The target is an L,D-TPase catalytic domain-containing protein from Bacillaceae.

Target sequence: MHLTMLVMMMFLPLLPPQVNEEPVIIVNKATHELSVFEEGHEVFNASAAIGKTSELTPEGQFHVKVKAKDPYYRKKNIPGGAQENPLGTRWIGFDARGTDGRIYGIHGTNRPESIGKSVSAGCIRLQNKDVEKLFDIVSLESEVVIVKSNNEMKSIYDSWIRDGLNRMLNPAT

Starting nanobody, numbered sequentially along its chain: QLQLVESGGGLVQAGGSMRLSCAASRNFDDYSMGWHRQAPGKQRELVAKIGESTTIYADSVKGRFTISRDNTKNTVYLQMNSLKVEDTAVYYCAARSQYSNERYWGQGTQVTVSS

This is the structural model for those sequences.
Amino acid sequence: MHLTMLVMMMFLPLLPPQVNEEPVIIVNKATHELSVFEEGHEVFNASAAIGKTSELTPEGQFHVKVKAKDPYYRKKNIPGGAQENPLGTRWIGFDARGTDGRIYGIHGTNRPESIGKSVSAGCIRLQNKDVEKLFDIVSLESEVVIVKSNNEMKSIYDSWIRDGLNRMLNPAT
Amino acid sequence: QLQLVESGGGLVQAGGSMRLSCAASRNFDDYSMGWHRQAPGKQRELVAKIGESTTIYADSVKGRFTISRDNTKNTVYLQMNSLKVEDTAVYYCAARSQYSNERYWGQGTQVTVSS
């Protein structure tokens, strides 16, 4: 009985978990990259703009809470779809800092030249074509992982999977 | 409940073509549709995904496979050209709600590419 249990536990870390087959969004602030992984493979990659300072775009693990096409820009009362709307064509909001997905988000832009730079007030900007693709491949409650790392996106994903597996094998209850 | 039924699989020689179909039991306009495959001894992997107006392909099939949808027939297609032995797998149709955690899978159809 104990030997069988040890053998089973020794084999679990060698297999990627299949329990999270949902798309996972990974944002690396160090490289201004956004990737989506699904079933262990990178299925999407884009360049991103992020907050001017490290604190403006919080690091952590969050979930998509809001999705909207042609979002209204409430701060200046700019209609969705307008050329001057800084949110661009899509809004994908997540629950950073305990918010409800209407404060922090991944969105498009009316300033495509800002992509790849640390220039925003905290949100993550993509080219409109890129956020439209992202919108089509992620859903409510999709994981959003924001890090600042010198590692490649695949390595960041593999570490995130490994950390999740370690929690499953070593629960802190 | 959305039911998905794949058809069109079978045996084909390398270099050949095959078209898979996935019939949905009801309207799927609000769903992202996809094809996934699982070869023996490997994990399931995304092959292609189609949303409202965008498509995404795995690098291994790009340029050879084309996903399409006909919402009036509630059907998704995968056109597979220039087939390789490495494309041998069970192919699954999948539907993913754009606005919830709902996900549905078909039962799969075998594609076997012989050399």

However plausible, all structures and binding effects here are computed, not measured.

## Step 1: positions 97 and 101

Q: Would Ser97→Asp with Asn101→Tyr, both in CDR3, make the nanobody a stronger or weaker candidate?

A: Weaker, by prediction. Position 97 still only grazes target Ser139, and the tyrosine rests against target Glu141 as asparagine did. Binder Gln98 loses a side-chain hydrogen bond to target Lys67, which may explain the decline. The starting design remains the incumbent, the best so far.

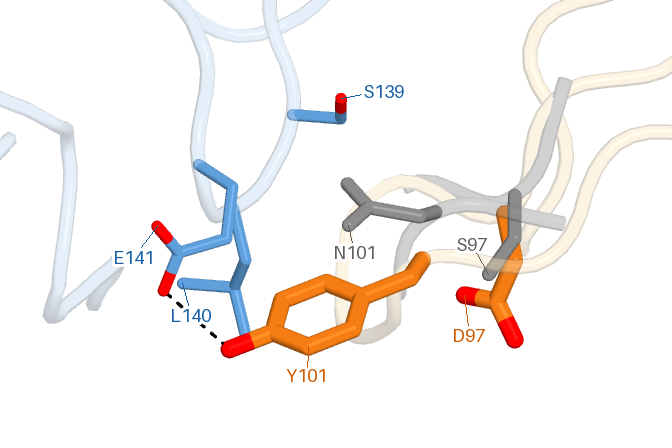
Ser97→Asp and Asn101→Tyr, with old side chains gray, new ones orange, and target Ser139, Leu140 and Glu141 blue. The close-ups each come from a single predicted structure, whose polar contacts are dashed; the text follows the consensus of the predictions, so the two can differ.

## Step 2: positions 49 and 103

Q: How does predicted affinity change with Lys49→Gly in CDR2 and Arg103→Trp in CDR3?

A: It falls. Lys49 formed a salt bridge with target Glu38, and Arg103 hydrogen-bonded to target Glu21's backbone. The nanobody now docks differently, with Trp103 against target Leu169 and Pro171. The two positive charges may have oriented it on this acidic patch.

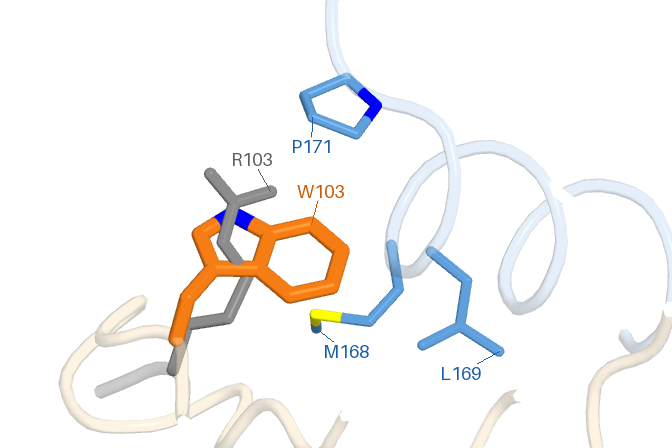
Arg103→Trp near target Met168, Leu169 and Pro171, with the old binder overlaid on the new pose.

## Step 3: position 32

Q: Would Ser32→Thr in CDR1 be a gain or a loss for binding?

A: A predicted gain, and it joins the incumbent. Both hydroxyls hydrogen-bond to target Asp136's backbone, so the extra methyl may act indirectly. New contacts include binder Ser53 against target Glu132, while binder His36 and Arg44 lose polar links to target Glu39. This exchange offers no clear explanation.

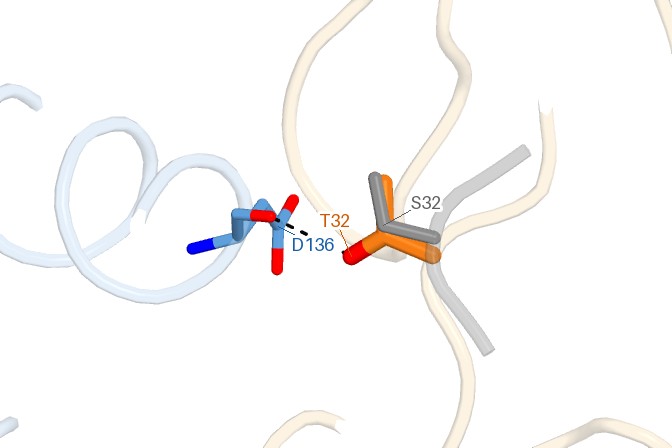
Ser32→Thr beside target Asp136.

## Step 4: position 54

Q: Does Thr54→Ser in CDR2 make the binder less effective?

A: Yes, it is modelled as less effective. Threonine nestled against target Lys133, Asp136 and Ile137. Serine packs against only the first, though it adds a hydrogen bond to target Asp136. The methyl group's packing appears worth more than that bond.

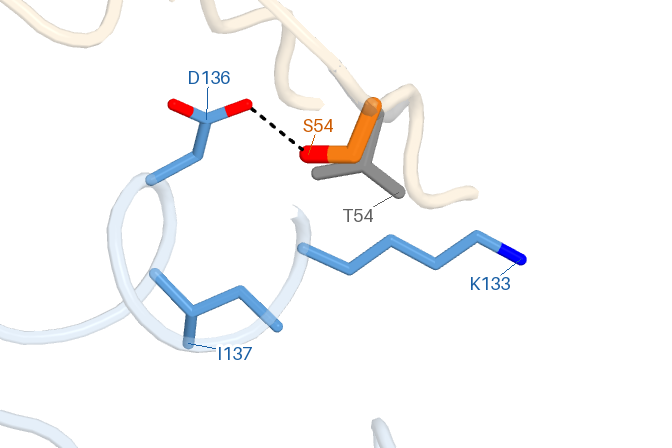
Thr54→Ser among target Lys133, Asp136 and Ile137.

## Step 5: positions 51 and 99

Q: Is complex formation favoured or disfavoured by Gly51→Leu in CDR2 with Tyr99→His in CDR3?

A: Strongly disfavoured, in the prediction. Leucine presses against target Asp136, which loses its hydrogen bonds with the backbones of binder Glu52 and Ser53. Histidine gives up tyrosine's packing against target Lys67 and Phe135. Either crowding in CDR2 or the smaller ring could be responsible.

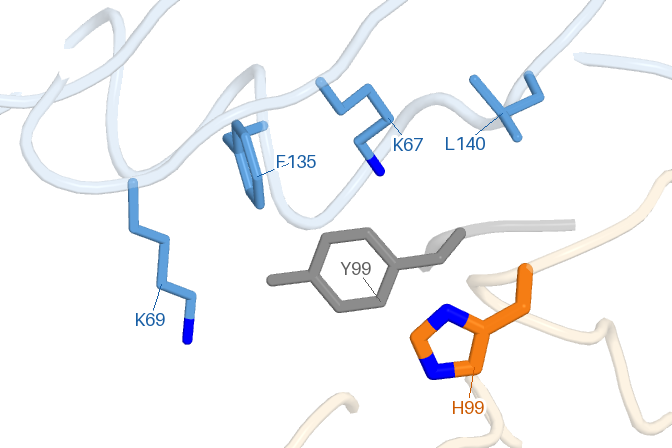
Tyr99→His with target Lys67, Lys69, Phe135 and Leu140.

## Step 6: positions 53 and 98

Q: Does the variant with Ser53→Thr in CDR2 and Gln98→Ser in CDR3 lose affinity?

A: Yes, much predicted affinity is lost. Thr53 adds hydrogen bonds to target Glu132 and Asp136, but the shorter Ser98 drops glutamine's bond to that aspartate. Binder Glu52 also ends up near target Asp136, where repulsion may offset the new bonds.

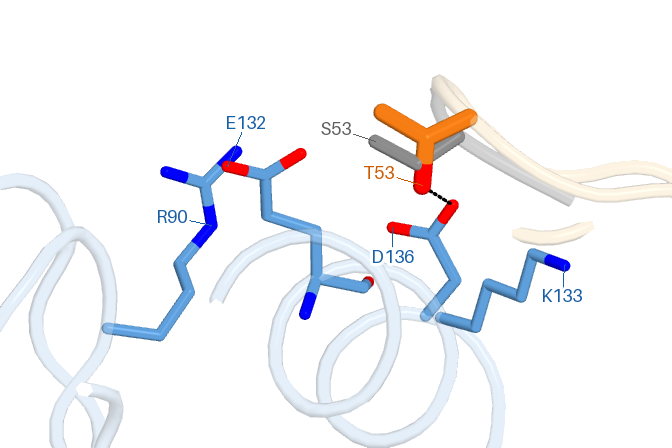
Ser53→Thr near target Arg90, Glu132, Lys133 and Asp136.

## Step 7: positions 53 and 96

Q: Would Ser53→Asn in CDR2 with Arg96→Gln in CDR3 give a stronger or weaker candidate?

A: Stronger, as computed, and both mutations enter the incumbent. Asn53 keeps serine's contacts. Gln96 lies against target Ser139, giving up arginine's hydrogen bond there and its salt bridge to target Glu22. The benefit may come from the framework: binder His36 regains its hydrogen bond to target Glu39, and binder Arg44 its salt bridges to target Glu21 and Glu39.

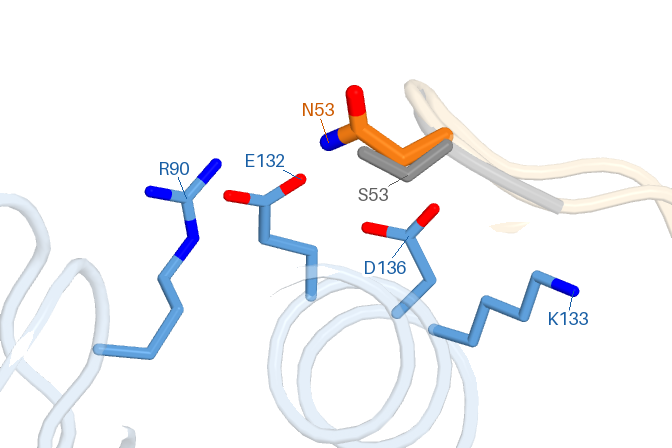
Ser53→Asn near target Arg90, Glu132, Lys133 and Asp136.

## Step 8: position 56

Q: What happens to predicted affinity with Ile56→Leu in CDR2?

A: It holds about steady. Both isomers cover target Val43 and Ile137, suggesting that this hydrophobic patch accepts either shape. The incumbent keeps isoleucine.

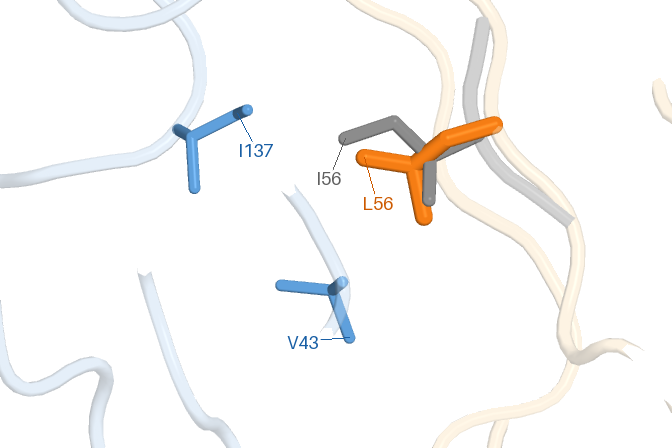
Ile56→Leu beside target Val43 and Ile137.

## Step 9: positions 49 and 52

Q: Would Lys49→Phe with Glu52→Arg, both in CDR2, be a gain or a loss?

A: A large predicted loss. Lys49 paired with target Glu38, and Glu52 with target Lys69. Removing one charge and reversing the other plausibly breaks both salt bridges, but the variant cannot be placed reliably, so its contacts are unknown.

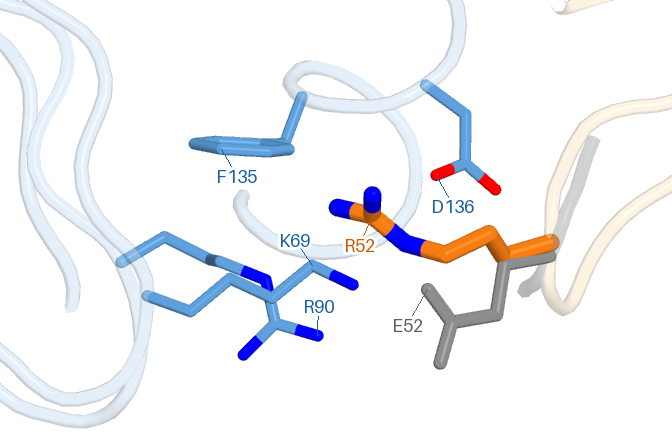
Glu52→Arg overlaid on the earlier design's pose, near target Lys69, Arg90, Phe135 and Asp136.

## Step 10: positions 99 and 103

Q: Do Tyr99→Val and Arg103→Thr in CDR3 render the binder less effective?

A: Yes, far less effective by prediction. Valine loses the ring's contact with target Phe135. Threonine finds no lasting partner, whereas arginine held target Glu21's backbone and Glu38's carboxylate. Both replacements may be too short.

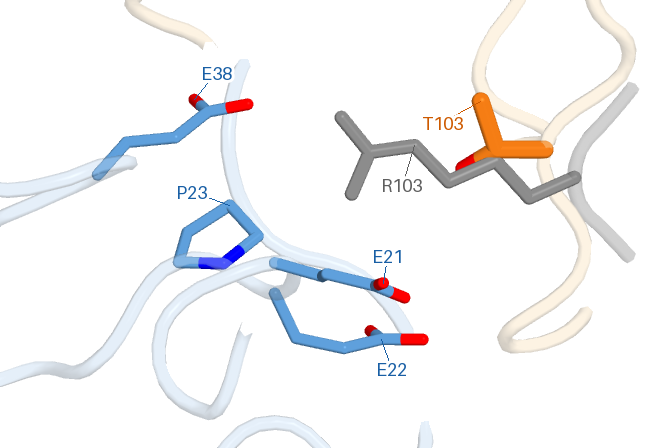
Arg103→Thr with target Glu21, Glu22, Pro23 and Glu38.

## Step 11: positions 53 and 54

Q: Do Asn53→Asp and Thr54→Tyr in CDR2 favour or disfavour the complex?

A: They are predicted to disfavour it heavily. Asp53 stops packing against target Glu132 and puts a negative charge beside target Asp136. Tyr54 reaches target Ile137 but loses the backbone hydrogen bond to target Asp136. Repulsion, bulk or both could be at work.

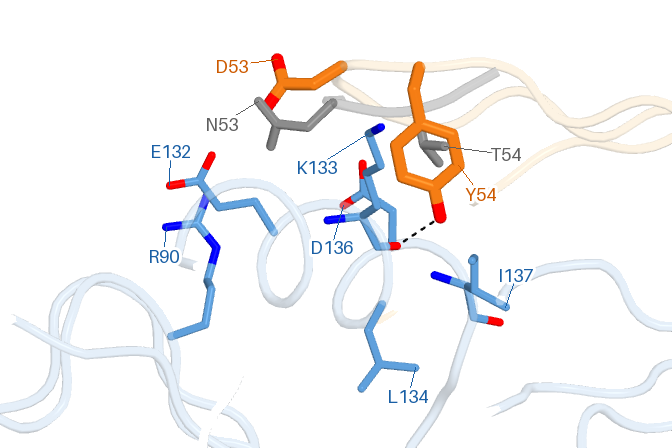
Asn53→Asp and Thr54→Tyr amid target Arg90, Glu132, Lys133, Leu134, Asp136 and Ile137.

## Step 12: position 49

Q: Does the CDR2 variant Lys49→Tyr lose affinity?

A: Yes, computed affinity drops sharply. Tyrosine touches and hydrogen-bonds to target Glu38, but cannot reproduce lysine's salt bridge. Because this mutation comes alone, it is the clearest evidence that positive charge matters here.

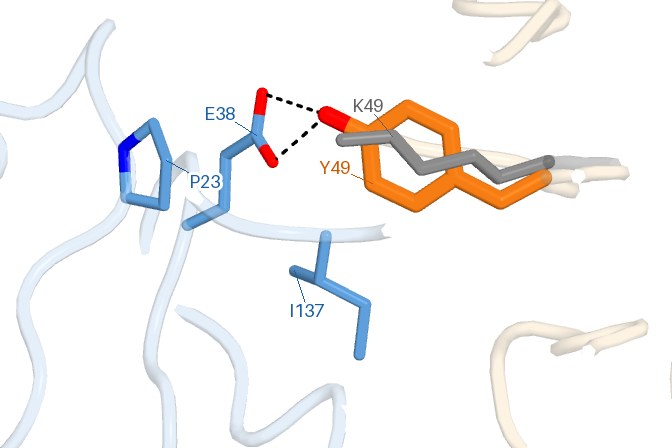
Lys49→Tyr with target Pro23, Glu38 and Ile137.

## Step 13: positions 56 and 97

Q: Would Ile56→Phe in CDR2 with Ser97→Thr in CDR3 make a stronger or weaker candidate?

A: Weaker, as modelled. Phenylalanine stays on target Val43 but trades target Ile137 for His41, while position 97 still only brushes target Ser139. The ring may fit the patch less well than an aliphatic chain.

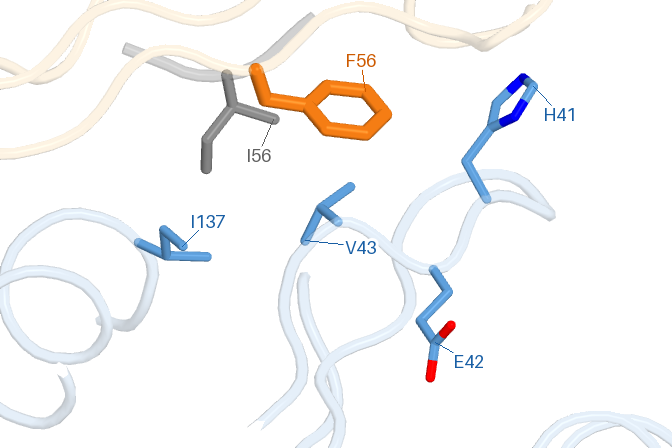
Ile56→Phe near target His41, Glu42, Val43 and Ile137.

## Step 14: positions 54 and 103

Q: How does predicted affinity respond to Thr54→Lys in CDR2 and Arg103→Lys in CDR3?

A: It falls steeply. Lys54 loses the backbone hydrogen bond to target Asp136. Lys103 pairs with target Glu22 instead of Glu21 and Glu38, hinting that charge alone cannot replace arginine's branched, hydrogen-bonding tip, though neither mutation is tested alone.

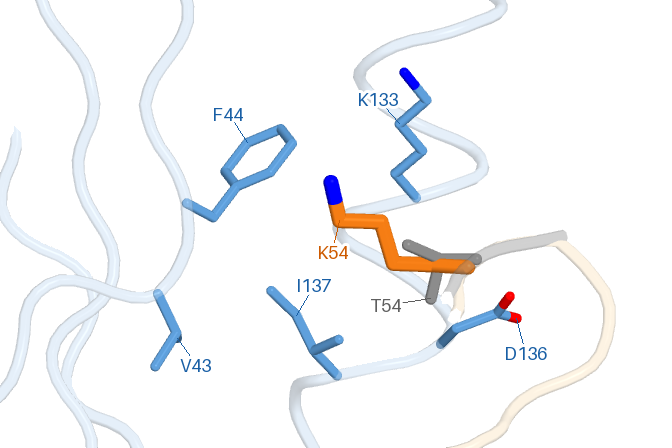
Thr54→Lys among target Val43, Phe44, Lys133, Asp136 and Ile137.

## Step 15: positions 99 and 101

Q: Would Tyr99→Ile with Asn101→Phe in CDR3 be a gain or a loss?

A: A computed loss. Isoleucine forfeits tyrosine's contact with target Phe135, and both new side chains merely skim target Leu140. Asn101 made little contact too, so the phenyl ring apparently offers no compensation.

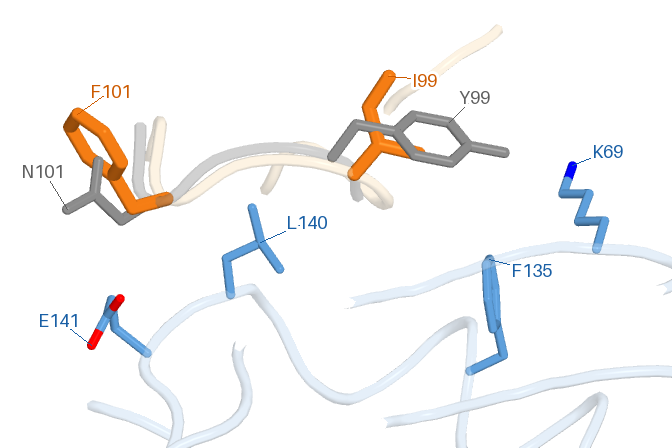
Tyr99→Ile and Asn101→Phe with target Lys69, Phe135, Leu140 and Glu141.

## Step 16: positions 98 and 103

Q: Do Gln98→Ala and Arg103→Asn in CDR3 leave the binder less effective?

A: Yes, it is expected to be much less effective. Ala98 preserves the backbone hydrogen bond to target Lys67. Asn103 swaps arginine's links to target Glu21 and Glu38 for a hydrogen bond to target Glu22, making it the likelier cause.

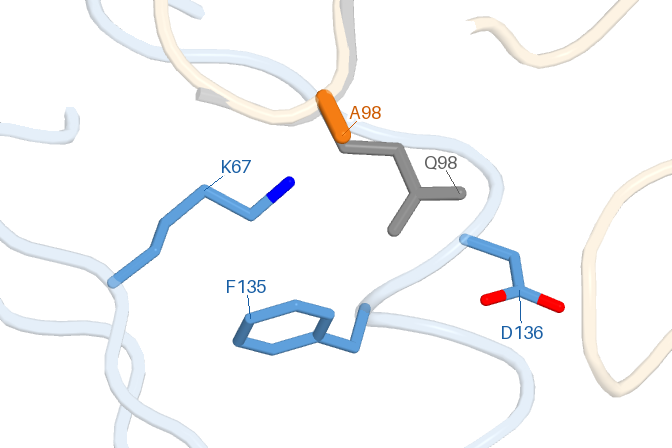
Gln98→Ala near target Lys67, Phe135 and Asp136.

## Step 17: positions 54 and 101

Q: Is complex formation favoured or disfavoured by Thr54→Val in CDR2 with Asn101→Ser in CDR3?

A: Favoured, by prediction, and both join the incumbent. Valine replaces threonine's hydroxyl with a methyl, keeping its contacts and adding hydrophobic packing against target Ile137. Serine settles against target Glu141, which asparagine hardly reached. Either could supply the gain.

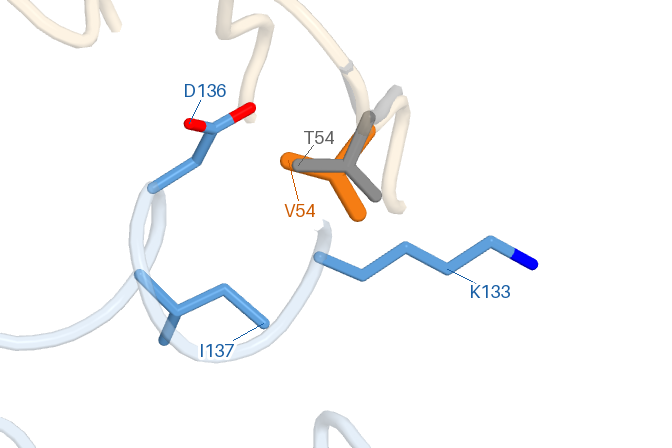
Thr54→Val among target Lys133, Asp136 and Ile137.

## What the predictions favour

The best design carries Ser32→Thr, Ser53→Asn, Thr54→Val, Arg96→Gln and Asn101→Ser. It is predicted to bind far better than the start, with a confidently modelled interface.

Final sequence: QLQLVESGGGLVQAGGSMRLSCAASRNFDDYTMGWHRQAPGKQRELVAKIGENVTIYADSVKGRFTISRDNTKNTVYLQMNSLKVEDTAVYYCAAQSQYSSERYWGQGTQVTVSS

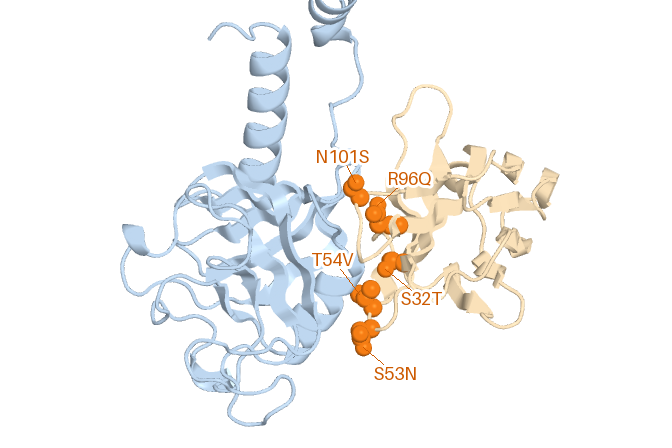
The final complex, with the target pale blue, the binder pale orange and the mutated side chains as orange spheres.

Along the target helix from Glu132 to Ile137, the predictions favour compact, neutral binder residues: threonine at 32, asparagine at 53 and a small branched side chain at 54, with the CDR2 backbone hydrogen-bonded to target Asp136. Isoleucine or leucine at 56 covers target Val43 and Ile137, and binder Tyr99 meets target Phe135.

They also favour complementary charges: binder Lys49 and Arg103 at target Glu38, binder Arg44 at target Glu39, and binder Glu52 at target Lys69.

The clearest things to avoid are losing the charge at 49 and trimming 54 to serine. Paired mutations argue more tentatively against bulk at 51 or 54, an acid at 53, a ring at 56, and replacing binder Tyr99 or Arg103.